Refining a minibinder against a DinB family protein

The starting design is a 66-residue minibinder modelled against a DinB family protein from an Ignavibacteria bacterium.

Target: MERAIMRPDSTEYAPYYEQYISAVPDGDLIHILELQLETSSTLFKSLSDAQAITTYQPGKWTIKQVLRHVIDAERIFTFRALCIARGERQELPGFDQEEYVRQSDCNEYPWHDLVEEFQHVRHATISLFRSLPPDAWFRRGVASKFEVTVRALAYITAGHERHHTEIIRTRYL

Starting binder: MKELELTEKQLEILLEEAKEENNITYEEAKEFAGSGLKFYLRSPDGDEPIRIFIFEKDGKYYYILK

The predicted pose of the binder on its target:
Amino acid sequence: MERAIMRPDSTEYAPYYEQYISAVPDGDLIHILELQLETSSTLFKSLSDAQAITTYQPGKWTIKQVLRHVIDAERIFTFRALCIARGERQELPGFDQEEYVRQSDCNEYPWHDLVEEFQHVRHATISLFRSLPPDAWFRRGVASKFEVTVRALAYITAGHERHHTEIIRTRYL
Amino acid sequence: MKELELTEKQLEILLEEAKEENNITYEEAKEFAGSGLKFYLRSPDGDEPIRIFIFEKDGKYYYILK
């Protein structure tokens, strides 16, 4: 049957990621990623360049920086998913999200181009996940000291974006 | 929130973090986890810390996130 992407067990990911995975609704994960692409893109396209460089509190990221982080994290989570799906046994590195955002200098980057990058990355994510053989979803690897499965990384990708998009919706707008 | 089971490897990593966060020994962290251990769990990827509660029940360890 083609329903290989069931919700991961809690033992399949670092406990920290439970907050993201629990935010993902029940259903077909690839369809959820497609729907999130559509709804989040509609939201992002509704924002002006001026809105995108705002923050809700001193010391917090701008909306651009939040989206930059979401895109970077999706690339990293799906890179981990790719490697583990291909049988990689070497521990995969973590990343420093504050430093990545700082080094990106993304507030000088056009908002429209950033939204387009979000869409391209999500399309690549969906293509990768659609291509996986059923047994690949259950393969285990190690990232940032913790064991993690491919399907857990897919749920983390969806949930992490939901988490940050909800923050934009409720705190910035 | 539901109580979620920890593997031995997950528990080991979390206790090492609790040791550092609370400036206690690993053995003290494990003892506290027997009856309940709360601390701010650092993100593996540099996100903001989140509260975690670790406890033992029937010979297995569990956690809850706040």
């Amino acid at each position: 049957m083609e329903r290989a992407i069931m919700r991961p067990d809690s033992t399949e990911y670092a406990p920290y990621y439970e907050q993201y995975i629990s935010a993902v609704p029940d259903g077909d994960l690839i369809h959820i990623l497609e729907l999130q692409l559509e709804t989040s893109s509609t939201l992002f396209k509704s924002l002006s360049d001026a809105q995108a460089i705002t923050t809700y509190q001193p010391g917090k990221w701008t909306i651009k920086q939040v989206l930059r982080h979401v895109i970077d994290a999706e690339r990293i989570f799906t890179f981990r998913a790719l490697c583990i799906a291909r049988g990689e046994r070497q521990e995969l590195p973590g990343f420093d999200q504050e430093e990545y955002v700082r080094q990106s200098d993304c507030n000088e980057y056009p908002w429209h181009d950033l939204v387009e990058e979000f869409q391209h990355v999500r399309h690549a994510t969906i293509s990768l996940f659609r291509s996986l053989p059923p047994d690949a979803w259950f393969r285990r690897g190690v990232a940032s000291k913790f064991e993690v499965t491919v399907r857990a990384l897919a749920y983390i990708t969806a949930g992490h974006e939901r988490h940050h998009t909800e923050i934009i919706r409720t705190r910035y707008l | 929130m539901k109580e979620l089971e920890l593997t031995e490897k997950q528990l080991e990593i979390l206790l090492e973090e609790a040791k550092e966060e609370n400036n206690i020994t690993y053995e003290e962290a494990k003892e506290f986890a027997g009856s309940g251990l709360k601390f701010y769990l650092r993100s593996p990827d540099g996100d903001e810390p989140i509260r975690i509660f670790i406890f033992e029940k029937d010979g297995k360890y569990y956690y809850i996130l706040k």

The binder's first helix and its strands gather around a target helix that carries Pro15, Tyr16, Tyr17 and Glu18. The binder's opening loop lies against target Ser10 and Thr11, its helix reaches target Lys145 and Phe146, and its loop around positions 43 to 48 extends to target Phe95 and Gln97.

All structures and binding effects here are computed, not measured. Each design is compared with the parent, meaning the best design so far.

Q: What effect do L4F and L41M together have on affinity?

A: Predicted affinity increases, and this design becomes the parent. Phe4, in the opening loop, keeps leucine's contacts with target Ser10 and Glu18. Met41, on the first strand, still rests on target Pro15 and Tyr16, while binder Leu65 gains target Gln19. A subtly better fit is plausible, but the pair does not reveal which replacement helps.

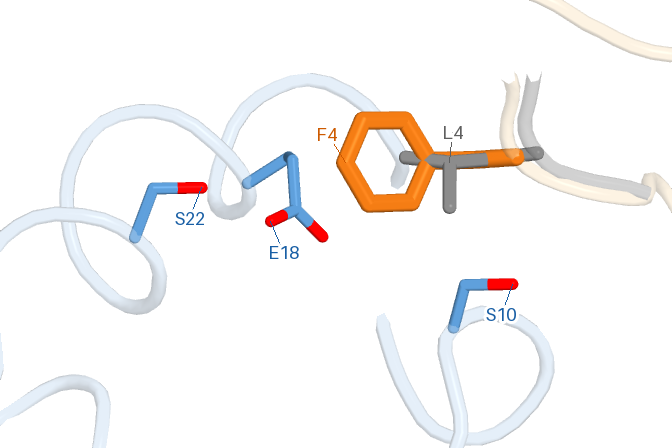
L4F beside target Ser10, Glu18 and Ser22, with the old side chain gray, the new one orange and target residues blue. In every panel, a dashed line is a polar contact in that particular model; a bond that most other predictions lack is treated as absent in the text.

Q: True or false: would D47Q boost affinity?

A: False; predicted affinity stays about level, and the parent stands. In the binder's loop, Asp47 hydrogen bonds to target Tyr20 and Gln97. The longer, neutral glutamine keeps both partners and also bonds to target Tyr16 and His160, while binder Ile50 loses target Gln19. Extra hydrogen bonds need not pay, since polar groups give up water to form them.

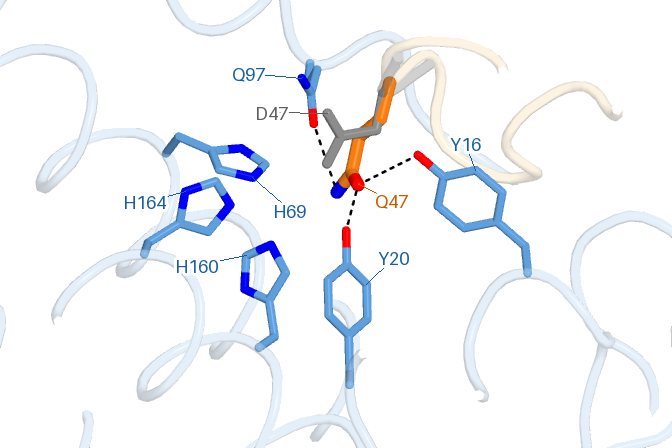
D47Q with target Tyr16, Tyr20, Gln97 and His160.

Q: What would you expect from D45M with D47Q?

A: Expect much weaker binding. Binder Asp45 gives up a hydrogen bond to target Tyr17 and a salt bridge to target Arg80, and methionine lodges among target Tyr17, Tyr20, Phe77, Phe95 and Gln97. Binder Pro44 loses its backbone bond to target Ser144. Since D47Q alone changes little, suspicion falls on Met45, whose bulk may strain the loop.

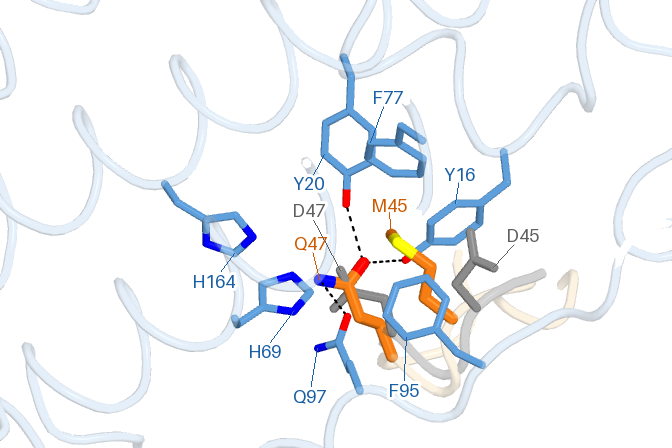
D45M and D47Q among target Tyr16, Tyr20, Phe77, Phe95 and Gln97.

Q: Does F4Y make this a weaker binder?

A: No, predicted binding is essentially unchanged, so the parent stays. Tyrosine covers target Ser10 and Glu18 as phenylalanine does, and its hydroxyl adds a hydrogen bond to that glutamate. Binder Leu65 loses target Gln19. The new bond brings no evident net benefit.

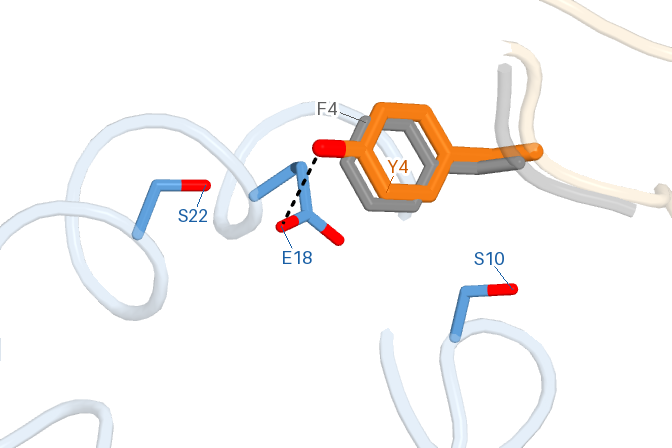
F4Y next to target Ser10 and Glu18.

Q: Suppose someone swaps in S43G, D45S and D47Q. Is that an upgrade?

A: Yes, a predicted upgrade, and all three carry forward. Gly43 largely releases target Tyr16, which serine packed against. Ser45 stays on target Phe95 and forms a backbone-to-backbone hydrogen bond with target Gln97, while Gln47 rests on target Tyr16 and Gln97 without aspartate's hydrogen bonds. Binder Gln10 gains a bond to the backbone of target Ser10.

The salt bridge to target Arg80 is therefore dispensable in this setting. A more flexible, less acidic loop may settle better, though no single replacement can claim the gain.

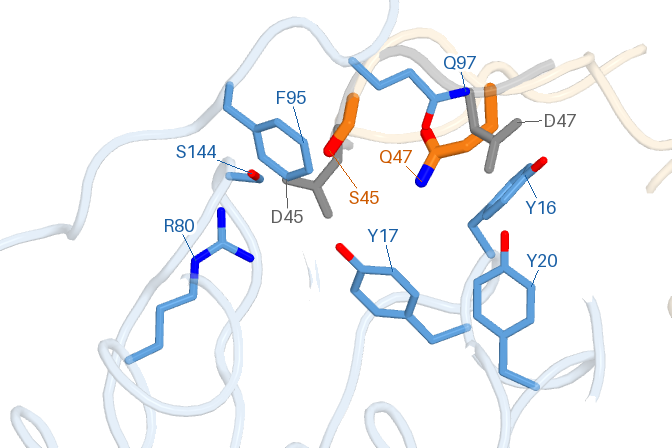
D45S and D47Q with target Tyr16, Tyr17, Arg80, Phe95 and Gln97.

Q: How would binding shift with F4V and E48S?

A: It is predicted to weaken sharply. Short, branched valine hardly reaches target Ser10 and Glu18, and binder Glu5 and Met41 lose their holds on target Ser10 and Pro15, respectively. In the other loop, Ser48 preserves the backbone bond to target Tyr16. Lost packing at position 4 is a plausible cause, but Ser48 may contribute.

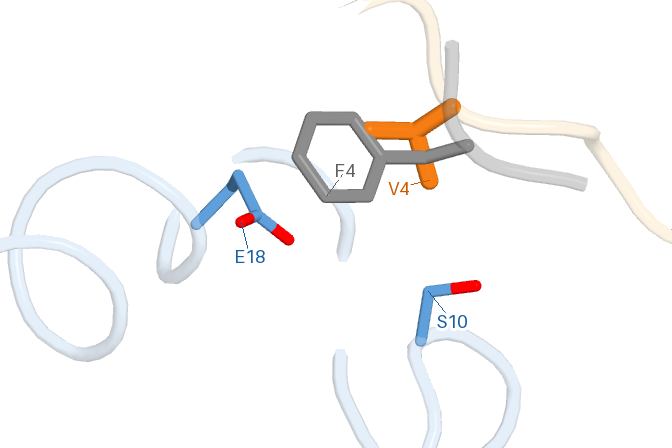
F4V facing target Ser10 and Glu18.

Q: How do E5A, L6M and I52R together affect affinity?

A: Predicted affinity falls steeply, and the model cannot place the binder reliably. In the parent's opening loop, Glu5 bonds through its backbone to target Ser10. Leu6 and the second strand's Ile52 only graze target Pro15. Arginine in place of a hydrophobic strand residue could disturb the binder's own packing, but the three effects cannot be separated.

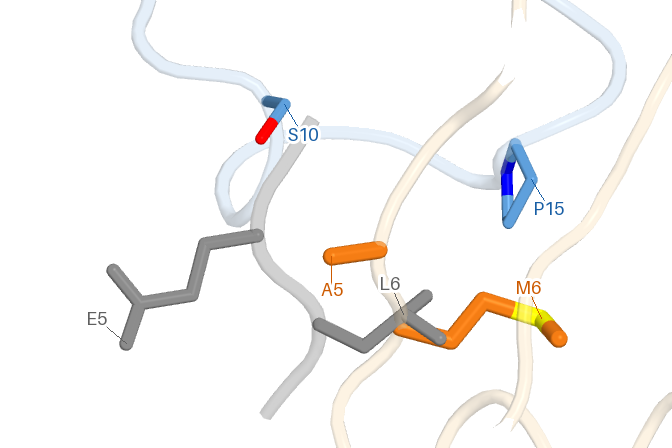
E5A and L6M near target Ser10 and Pro15.

Q: True or false: would F4N with G43M raise affinity?

A: False; predicted affinity drops a long way, and the binder shifts on the target. Asn4 hydrogen bonds to target Glu18 but no longer packs against it, and Met43 finds no lasting partner. Binder Met41 and Pro44 leave target Pro15 and Tyr16, respectively. Either a small polar residue at 4 or a bulky one at 43 could unseat the interface.

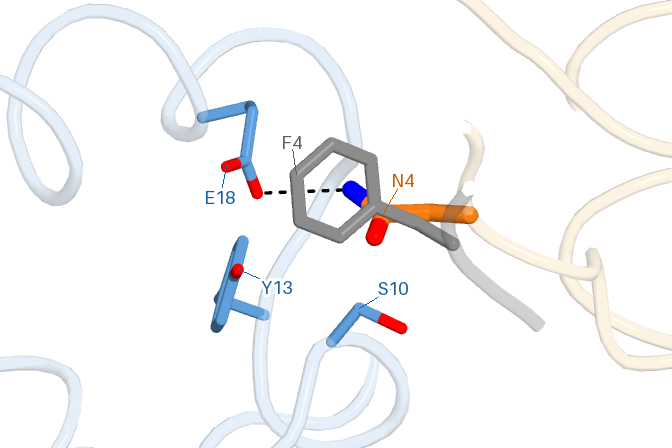
F4N with target Ser10, Tyr13 and Glu18.

Q: What should we expect from F4L?

A: Expect roughly unchanged binding; Phe4 stays. Leucine covers the same target residues, Ser10 and Glu18, so an aromatic ring appears unnecessary. This reversal also hints that Met41 supplied the first gain, although the binder has changed since then.

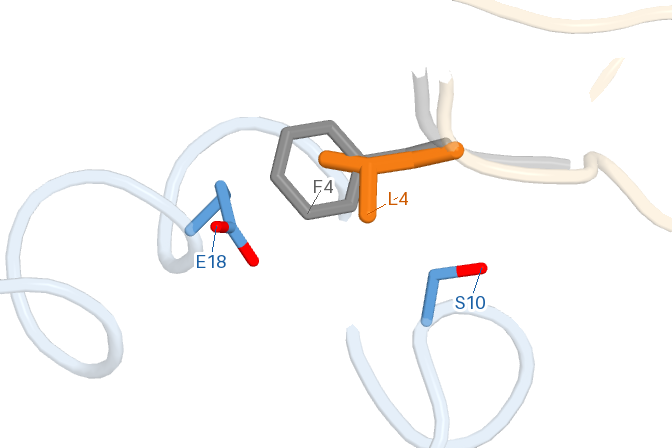
F4L against target Ser10 and Glu18.

Q: Do F4M, I13L and R42W weaken the binder?

A: Yes, predicted binding is far weaker. Met4 retains target Ser10 and Glu18, Leu13 in the helix retains target Lys145 and Phe146, and Trp42 in the loop merely brushes target Tyr16, as arginine does. The losses appear elsewhere: binder Ser45 gives up target Phe95 and its backbone bond to target Gln97, and binder Gln10 loses target Ser10. Tryptophan may disturb the loop, but it is not tested alone.

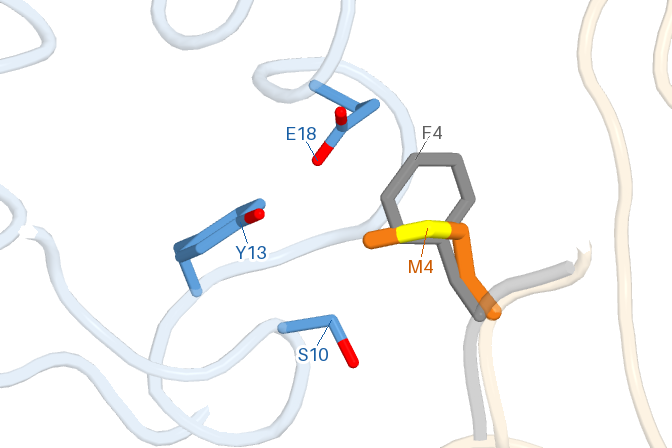
F4M alongside target Ser10, Tyr13 and Glu18.

Q: Suppose the binder takes E48F. Is that an upgrade?

A: No, a predicted downgrade. The loop's backbone bond to target Tyr16 survives, so the contacts do not explain the result. Glu48 pairs with target Lys60 in the starting design, and although that bridge is not evident in the parent, an acid may still suit the neighborhood better than a hydrophobic ring.

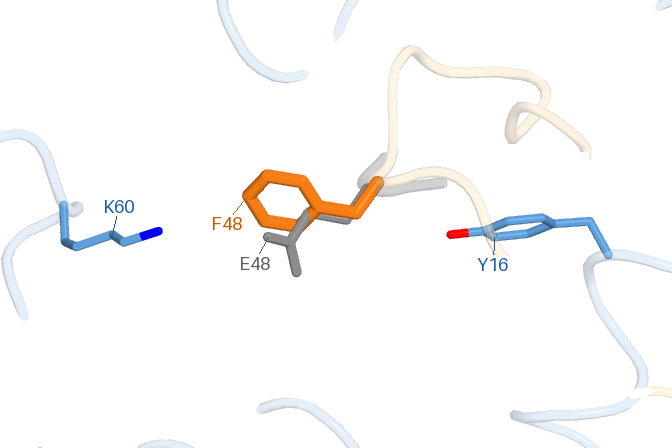
E48F near target Tyr16 and Lys60.

Q: How would binding shift with E5K?

A: It is predicted to strengthen, making this design the parent. Lys5 keeps glutamate's backbone bond to target Ser10 and adds no contact. One possible reason is electrostatic: this part of the target carries Glu12 and Glu18, which could favor a positive charge on the opening loop.

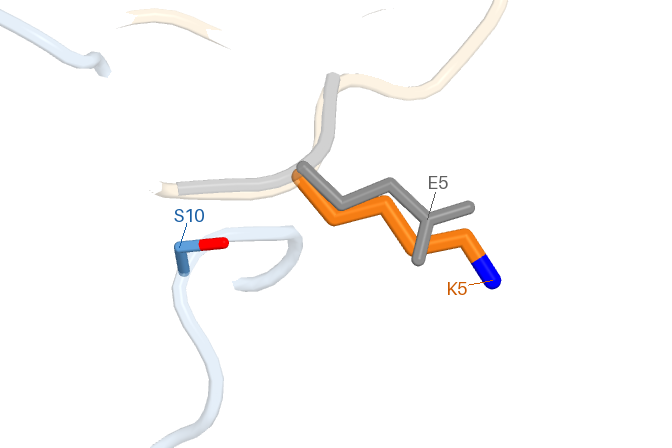
E5K beside target Ser10.

Q: What effect do L6V, I13A and I50M have on affinity?

A: Predicted affinity decreases greatly, with no dependable placement of the binder. In the parent, Leu6 skims target Pro15, Ile13 presses on target Lys145 and Phe146, and Ile50, on the second strand, meets target Tyr16. Alanine at 13 removes much hydrophobic surface, a likely cost, though any of the three could matter.

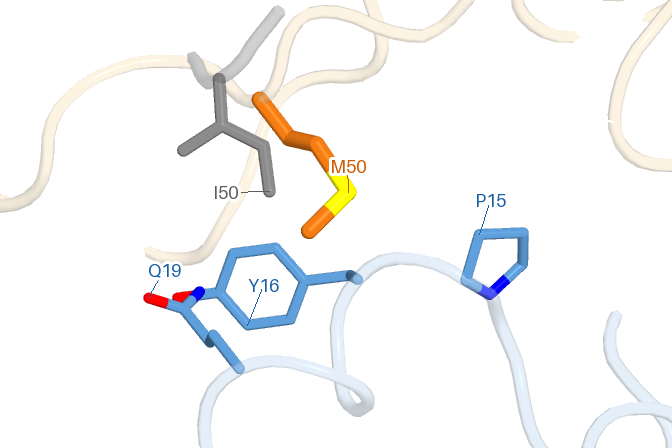
I50M with target Pro15, Tyr16 and Gln19.

Q: True or false: would E56K boost affinity?

A: False; predicted affinity goes down. Neither residue at this second-strand position makes sustained contact with the target, so the contacts offer no explanation. Adding positive charge is evidently not a general recipe.

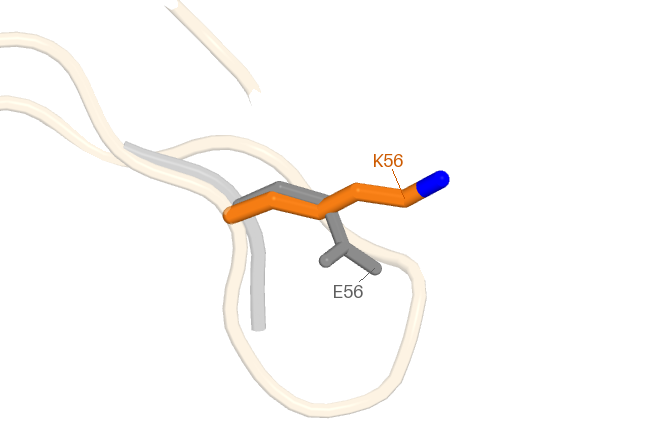
E56K, with no target residue close enough to be drawn.

Q: What would you expect from R42E?

A: Expect far weaker binding, with the binder displaced. Arg42 only grazes target Tyr16, whereas Glu42 lies loosely near target Tyr20, Asp96, Gln97 and Glu98. Binder Met41 and Pro44 again lose target Pro15 and Tyr16. Arginine's charge may steady the loop or complement the target's nearby acids, which would also fit the poor showing of the Trp42 design.

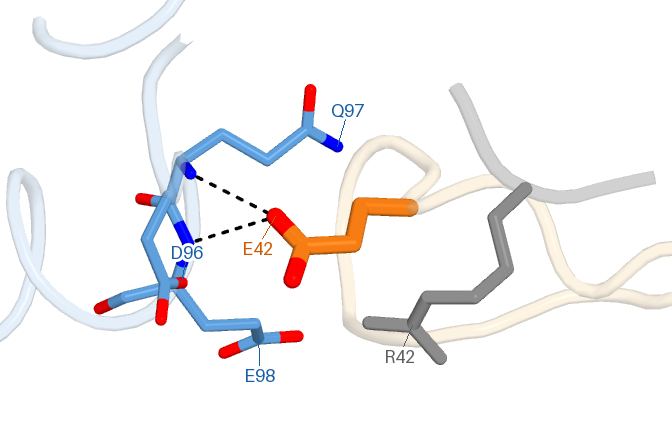
R42E near target Asp96, Gln97 and Glu98, with the old binder laid onto the new pose.

Q: Do K38R and I50L make a weaker binder?

A: No, predicted binding is about the same, and the parent is kept. Position 38, on the first strand, stays positive and makes no regular target contact. Leu50 keeps isoleucine's packing on target Tyr16 and adds target Gln19. Both replacements are conservative, and the added contact shows no clear benefit.

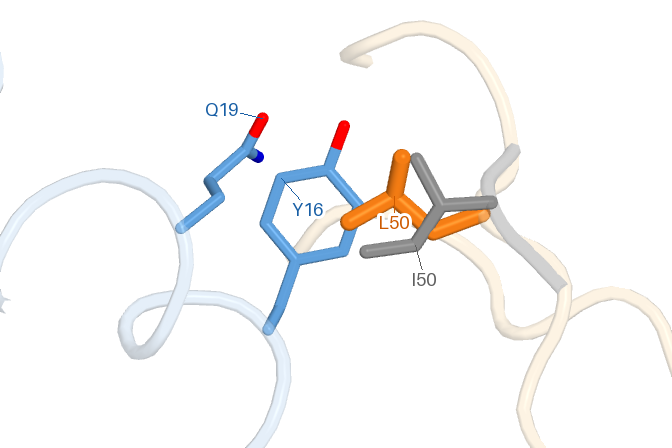
I50L against target Tyr16 and Gln19.

Q: Suppose F4W and Q10L go in. Would that be an upgrade?

A: No, a large predicted downgrade, leaving no trustworthy pose. In the parent's helix, Gln10 hydrogen bonds to the backbone of target Ser10 and Tyr13 and packs on target Thr11 and Phe146. Leucine's side chain cannot make those bonds. Tryptophan might also be too large for position 4, so the blame remains unassigned.

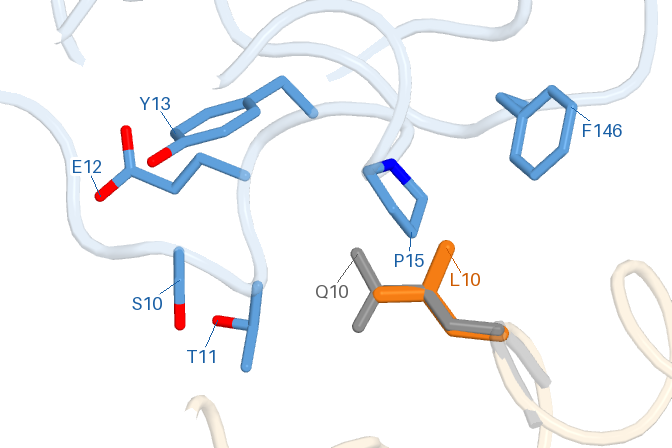
Q10L among target Ser10, Thr11, Tyr13 and Phe146.

Q: How would binding shift with S45M, E48P and I50L?

A: It would be expected to weaken greatly. Met45 retains a backbone bond to target Gln97 but loses serine's packing on target Phe95, and binder Leu14 leaves target Pro15. Pro48 still bonds to target Tyr16, and Leu50 again adds target Gln19. Since Leu50 is tolerated in the previous pairing, methionine's bulk or proline's rigidity seems the likelier cause.

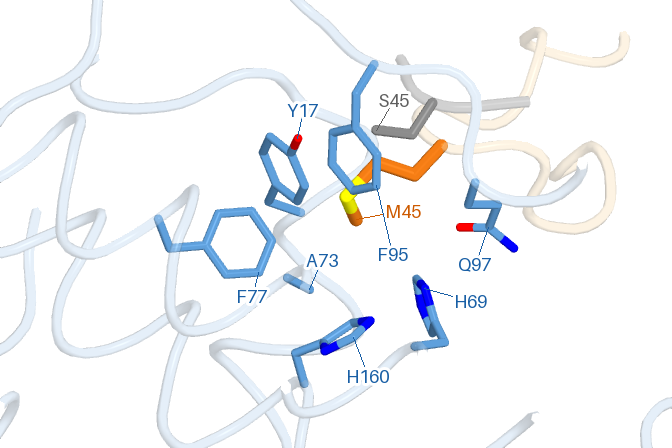
S45M with target Tyr17, Phe77, Phe95 and Gln97.

The best design overall is the one that introduces E5K. It also carries L4F, L41M, S43G, D45S and D47Q, has a confidently modelled interface, and is predicted to bind far better than the start.

Final binder: MKEFKLTEKQLEILLEEAKEENNITYEEAKEFAGSGLKFYMRGPSGQEPIRIFIFEKDGKYYYILK

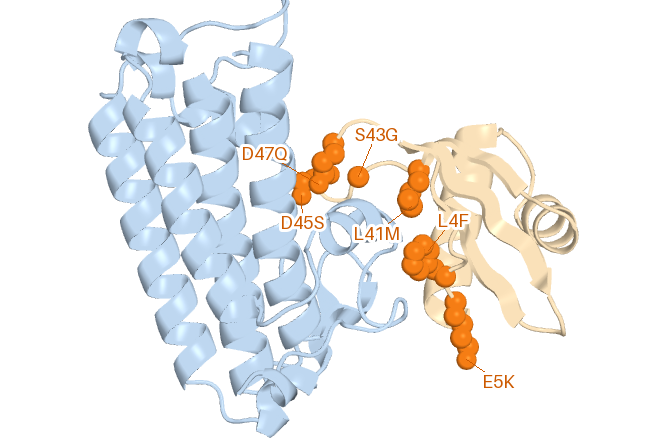
The final complex, with the target pale blue, the binder pale orange and side chains that differ from the start as orange spheres.

For this target, the predictions favor hydrophobic cover over its Pro15 and Tyr16, supplied by binder Leu14, Met41, Pro44, Ile50 and Tyr63. Binder position 4 suits phenylalanine, tyrosine or leucine against target Ser10 and Glu18, with lysine next door at 5. The best design keeps binder Gln10 to bond with the target backbone and binder Ile13 against target Lys145 and Phe146. In the binder loop facing target Phe95 and Gln97, the favored combination is Arg42, small residues at 43 and 45, Gln47 and Glu48.

The predictions argue against glutamate at binder position 42, phenylalanine at 48 and lysine at 56, each tested alone. Methionine at 43 or 45, small residues at 4 and leucine at 10 also warrant caution, though they appear only alongside other replacements. Extra contacts by themselves are a poor guide to predicted gains.